An arginine, the only residue contributed by a strand, stood out in a binding site otherwise built from helices and loops. The site belonged to a RES family NAD+ phosphorylase from Catalimonadaceae, and the binder was a 68-residue minibinder. All structures and binding outcomes here were predicted by computer, and none was measured in an assay.

Target (possibly one domain of the protein): MLVYRLVRQPYARQLTGEGAALFGGRWNSVGHPVIYASEYRSLAVLEYRANNPLPIQDLMMLALNVPDTSMQEITIDSLPESWQKYSYESPVAHLGDEWLTQQTSLMLKVPSAIVPEESNILINPLHPLMSEVQIEALLPFLIDSRMYSAGE

Starting binder: SEEEKEKVRKKVEQGVKKVGRLIGMSNEEIVRLVREVLRLLEEGKEEKALKLIKKVEKKVAKIVKAAQ

The two are predicted to dock like this:
Amino acid sequence: MLVYRLVRQPYARQLTGEGAALFGGRWNSVGHPVIYASEYRSLAVLEYRANNPLPIQDLMMLALNVPDTSMQEITIDSLPESWQKYSYESPVAHLGDEWLTQQTSLMLKVPSAIVPEESNILINPLHPLMSEVQIEALLPFLIDSRMYSAGE
Amino acid sequence: SEEEKEKVRKKVEQGVKKVGRLIGMSNEEIVRLVREVLRLLEEGKEEKALKLIKKVEKKVAKIVKAAQ
Repeated sequence: MLVYRLVRQPYARQLTGEGAALFGGRWNSVGHPVIYASEYRSLAVLEYRANNPLPIQDLMMLALNVPDTSMQEITIDSLPESWQKYSYESPVAHLGDEWLTQQTSLMLKVPSAIVPEESNILINPLHPLMSEVQIEALLPFLIDSRMYSAGE
Repeated sequence: SEEEKEKVRKKVEQGVKKVGRLIGMSNEEIVRLVREVLRLLEEGKEEKALKLIKKVEKKVAKIVKAAQ
């Protein structure tokens, strides 16, 4: 199956999950490498824009071909009501940390906090099946400048 | 003490998360400084890591303000 991620060109082929390890994420604590990808290119754009307020000109749209036989899912029904809140302390980061540590699957399908009816796909770069992940395409991408303009 | 070190470590991690929410991987100097912060934590140098992340937070605040 194909999953998508916007990433700056210098990091695009590394597939290390370092950004998440450095800064943490909704589904991981600091120190836990994980790759955040999205079901759709449009969702990947929204996720990038929401988490990166500054315009960047060296972005790439990364398409990853992933095996779909090693994937667990967290459904929205299983989550605390506060899971979507925009804060520095994520109420669900421990769920991702446990999944990363246990290595029970290569991927974790989670609801998007931006578009809850759609999913992000987390990939554990330390999982034994990470070798099955392939770069399908890597193409320059420019986020439309209107996404950075405040109501003009 | 181990408890004091853990409290300082949590403060450092909170500062790192704040930096990430503002700028992410968009600035090479900031990324390099955050790697050093985390290296200091791994070495058990929690107070040095705290001083460094506070300096990074100030740098990031200036970068974001200048871009507005």

The binder met the target through its first helix, a loop and its second helix. Each step made two substitutions in the working design, the best binder so far, and was judged against it.

## Step 1: S26A and E28D

The S26A and E28D changes were predicted to help binding. In the binder's loop, S26 had rested on target I56, whereas A26 made a backbone hydrogen bond to target R8. In the second helix, D28 kept glutamate's salt bridge to R8 and hydrogen bond to target Y11, perhaps holding them with a less mobile side chain. Although binder M25 lost contact with target L22, both substitutions entered the working design.

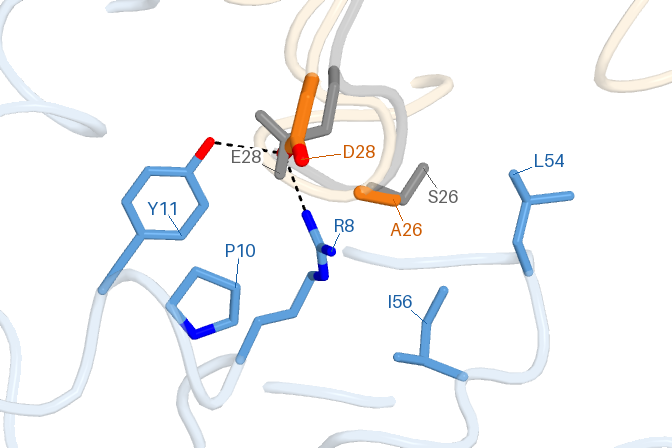
E28D and S26A near target R8, Y11 and I56, with old side chains gray, new ones orange and target residues blue. Dashes in these pictures mark polar contacts in a single prediction; some don't hold up in repeat predictions, and the text doesn't count them.

## Step 2: G24I and A26Q

Predicted binding after G24I and A26Q was far worse than that of the working design. Binder G24 had only grazed target F23, and A26 had bonded to target R8. The variant could not be placed reliably. Glycine permits backbone angles that isoleucine resists, so the loop may have been distorted, though glutamine's bulk could also have mattered.

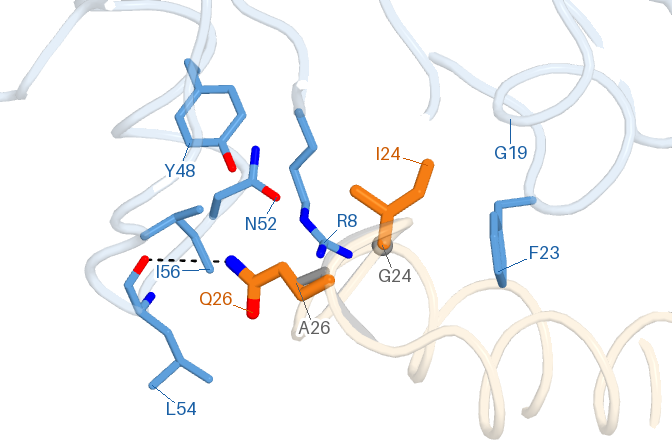
A26Q and G24I near target R8, F23 and I56.

## Step 3: K18Y and R21F

According to the model, K18Y and R21F probably impaired recognition of the target. Both first-helix positions kept their packing, Y18 against target Y88 and F21 against target Y86 and Y88. However, two positive charges disappeared, along with R21's hydrogen bond to the target S87 backbone. Aromatic rings apparently did not compensate.

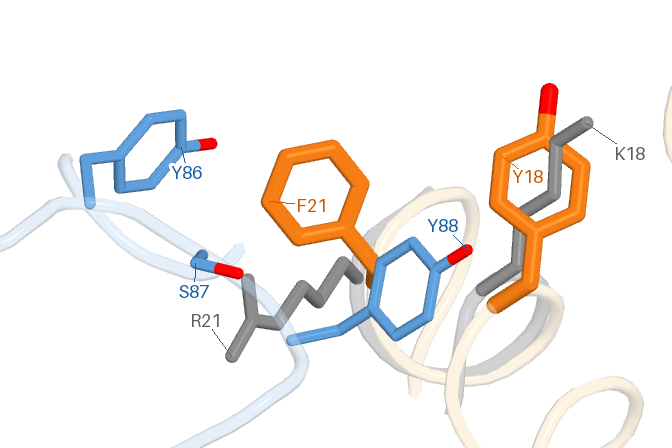
R21F and K18Y beside target Y86, S87 and Y88.

## Step 4: Q14N and M25V

The Q14N and M25V changes hurt predicted binding. The shorter N14 lost glutamine's hydrogen bond to target E89. In the loop, V25 kept the backbone bond to target R8 and the packing on Y11, but no longer reached target G19 and F23 as methionine had. Lost reach at either position could explain the result.

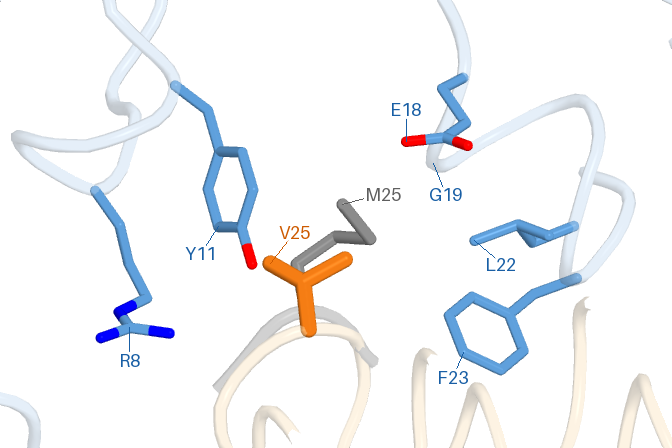
M25V near target R8, Y11, G19 and F23.

## Step 5: K18L and R21M

Binding after K18L and R21M was computed to be worse than the working design's. Binder L18 lost its hold on target Y88, though binder Q14 now touched that ring. M21 lay along target Y86, S87 and Y88 without arginine's hydrogen bond, suggesting that a long nonpolar chain was not enough.

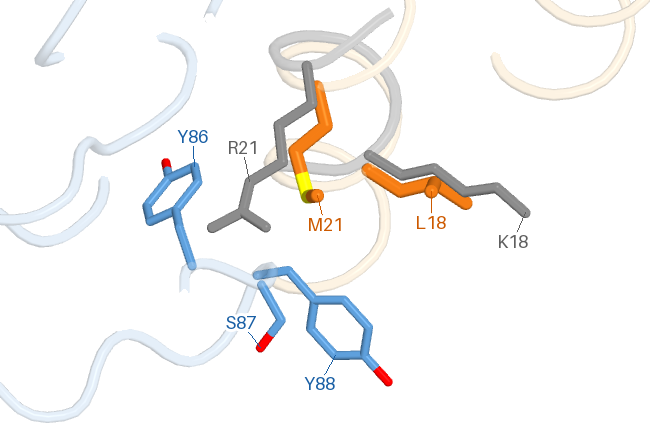
R21M and K18L beside target Y86, S87 and Y88.

## Step 6: D28A and R35M

In the model, D28A and R35M probably impaired recognition severely. A28 gave up the bonds to target R8 and Y11. M35, also in the second helix, still touched target L22 and E18 but could not form arginine's salt bridge with E18. Binder V34 also slipped off target L22. Removing two charge pairs together was the likely cause.

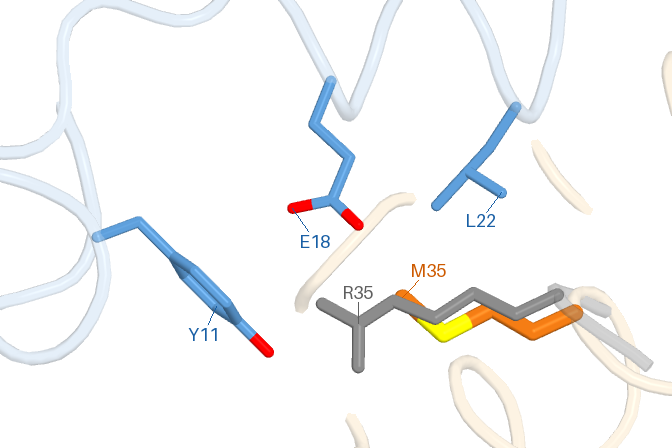
R35M near target Y11, E18 and L22.

## Step 7: L22A and L38F

The L22A and L38F changes were predicted to be neutral for binding. Binder L22 had only brushed target P53 and L54, so alanine had little contact to lose. F38 lay against target L22 and V30 just as leucine had, and the larger ring brought no evident benefit. The working design stayed unchanged.

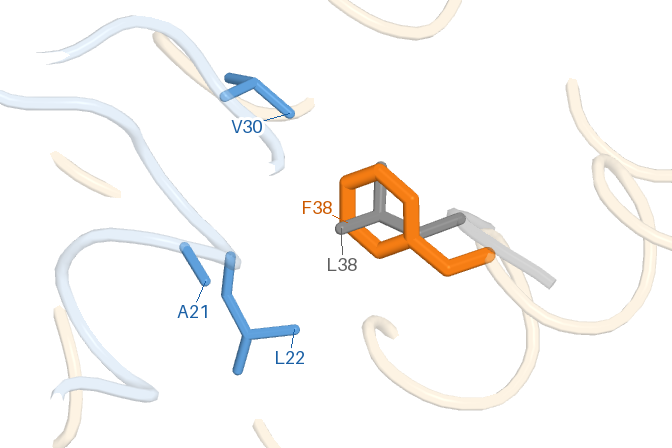
L38F near target A21, L22 and V30.

## Step 8: V16R and R21A

Modelled binding after V16R and R21A fell far below that of the working design, and no dependable pose emerged. Binder V16 had sat against target V30, a nonpolar contact that would ill suit a large charged group. Alanine, meanwhile, removed the side chain that had spanned target Y86 to Y88. Either could have unseated the first helix.

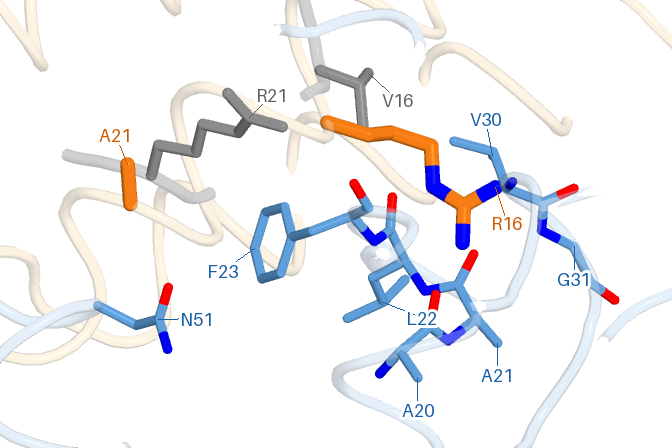
R21A and V16R near target L22, F23 and V30, with the variant laid onto the earlier design's pose.

## Step 9: I23K and R35K

The model indicated that I23K and R35K probably weakened recognition greatly. K35 preserved both the salt bridge to target E18 and the contact with L22. Binder position 23 moved from target L54 to N52, and binder A67 met L54. Binder M25 lost its links to target R8 and Y11, so a charge at 23 may have disturbed the neighboring loop, though R35K could not be excluded.

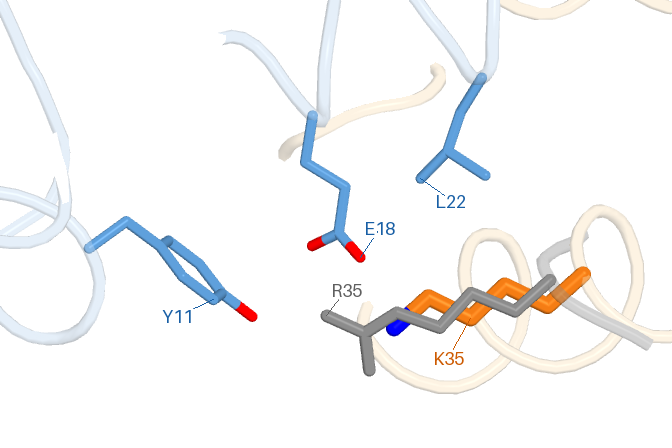
R35K near target Y11, E18 and L22.

## Step 10: D28E and R35F

The D28E and R35F changes hurt predicted binding badly, leaving no trustworthy pose. Glutamate at 28 had paired with target R8 in the starting binder. Suspicion therefore fell more on F35, which could not replace arginine's salt bridge to target E18.

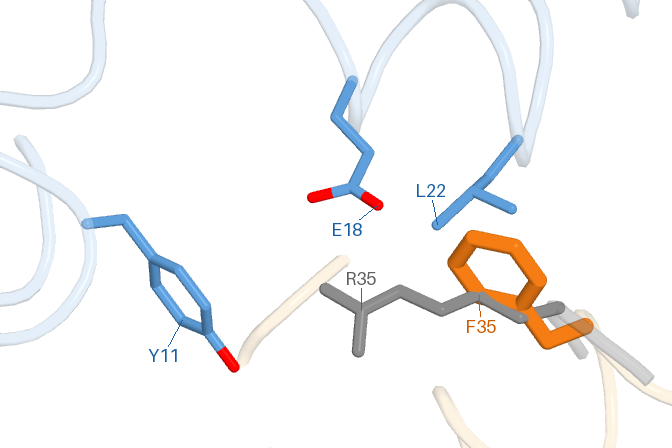
R35F near target Y11, E18 and L22.

## Step 11: I23V and L38A

Predicted binding after I23V and L38A was better than that of the working design. Binder I23 had packed against target L54, which valine only skimmed. L38 had covered target L22 and V30, whereas alanine made just a faint contact with L22. Such reduced contacts did not explain the gain, and neither substitution could be credited alone. Both were carried forward.

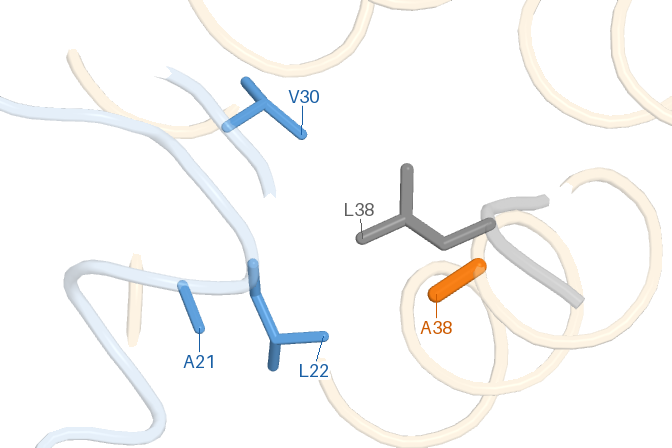
L38A near target A21, L22 and V30.

## Step 12: E13K and K17R

By the model's account, E13K and K17R probably left recognition intact. In the first helix, K13 touched target V30 as glutamate had. R17 traded target V30 for G24, stayed on Y88, and hydrogen-bonded to Y86 and the backbones of G25 and N28. Binder R21 lost its bond to target S87. The extra bonds brought no net gain, and the pair was not kept.

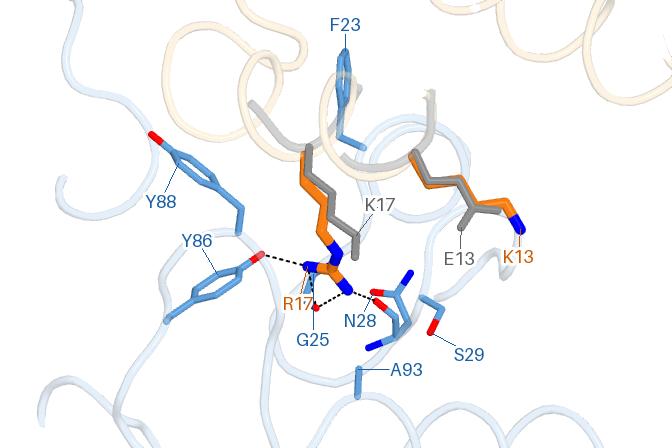
K17R and E13K near target G25, N28, Y86 and Y88.

## Step 13: K17V and R21I

The K17V and R21I changes were expected to hurt binding. V17 exchanged target V30 for Y86 while staying on Y88. I21 touched target Y86 and S87 but lost Y88 and the hydrogen bond. Short, branched side chains seemed a poor replacement for long, charged ones along this loop.

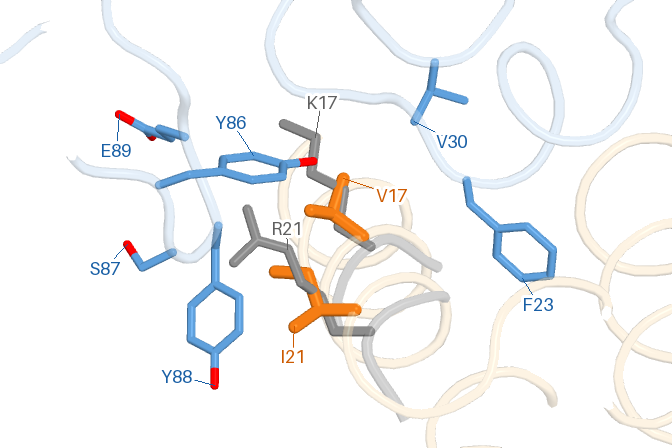
R21I and K17V near target V30, Y86, S87 and Y88.

## Step 14: V23L and D28Y

Computed binding after V23L and D28Y was much worse than the working design's. Binder L23 and A67 both gained packing on target L54. Y28, however, hardly met target R8 and Y11, where aspartate had made a salt bridge and a hydrogen bond. As in step 6, the missing carboxylate was a plausible cause.

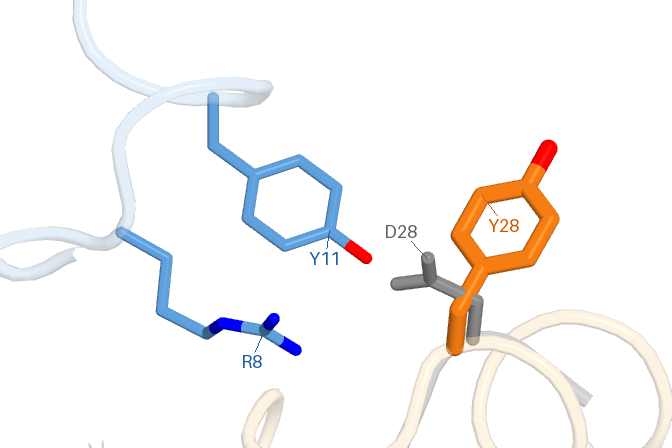
D28Y beside target R8 and Y11.

## Step 15: E13M and K17R

Per the model, E13M and K17R probably impaired recognition. M13 still touched target V30. R17 left V30, stayed on target Y88 and bonded to the backbones of G25, N28 and Y88. Only position 13 differed from step 12, so lysine was preferred to methionine alongside R17, perhaps because the position suited a charged side chain.

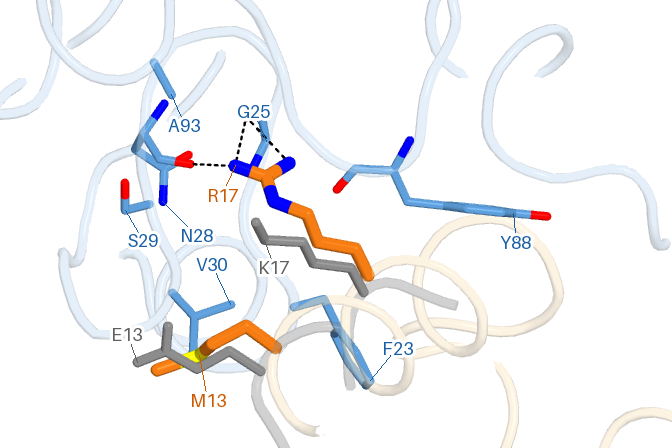
K17R and E13M near target G25, N28, V30 and Y88.

## Step 16: G20F and R21I

The G20F and R21I changes were predicted to hurt binding greatly. Where the binder's first-helix glycine had scarcely touched target F23, F20 pressed on F23 and N51, while I21 kept only target Y86. Binder V19 lost F23 and K17 lost target V30, as binder V16 gained F23 and M25 bonded to target N52. This reshuffling suggested that the ring had displaced the helix.

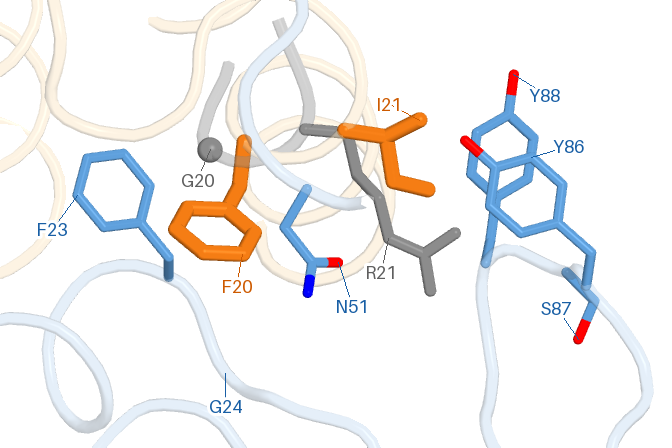
R21I and G20F near target F23, N51, Y86 and Y88.

## Step 17: V19I and R21K

Predicted binding after V19I and R21K was on par with that of the working design. Binder I19 rested on target F23 as valine had. K21 kept target Y86 and Y88 without the S87 hydrogen bond, suggesting that a long, positive side chain mattered more than that bond. The pair was not adopted.

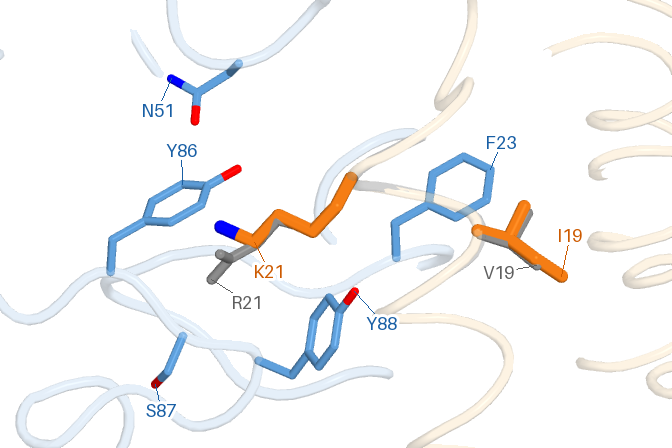
R21K and V19I near target F23, Y86, S87 and Y88.

## What the target favored

The best design came from step 11 and carried I23V, S26A, E28D and L38A. Its interface was modelled with confidence, with A26 now against target I56, and its predicted binding was far better than the starting binder's.

Final binder: SEEEKEKVRKKVEQGVKKVGRLVGMANDEIVRLVREVARLLEEGKEEKALKLIKKVEKKVAKIVKAAQ

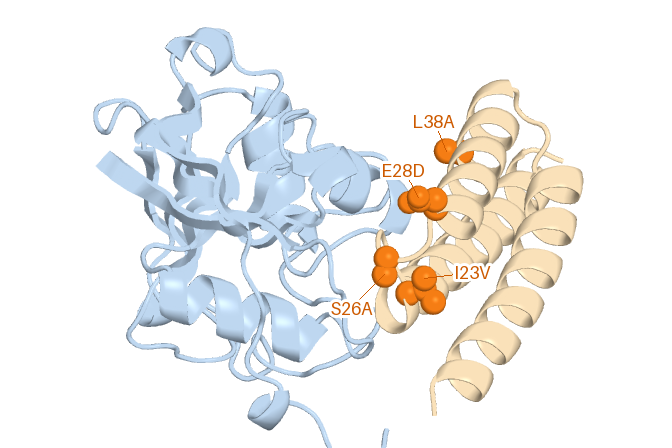
The final complex, with the target pale blue, the binder pale orange and side chains that differ from the start as orange spheres.

Because substitutions came in pairs, preferences at single positions remained inferences. The predictions favored an acid at binder position 28, aspartate in the best design, facing target R8 and Y11, and arginine at 35 facing target E18. They also favored long, positive side chains at binder 17, 18 and 21 along the target's Y86 to Y88 loop, and glutamine at 14 to reach target E89.

Binder M25 linked target R8, Y11, G19 and F23, while valines at 16, 19 and 34 covered target V30, F23 and L22. Small side chains sufficed at binder 23, 26 and 38. The predictions argued against breaking either salt bridge, making position 21 nonpolar, shortening M25, putting a charge at 16 or 23, or replacing the glycines at 20 and 24 with bulky residues.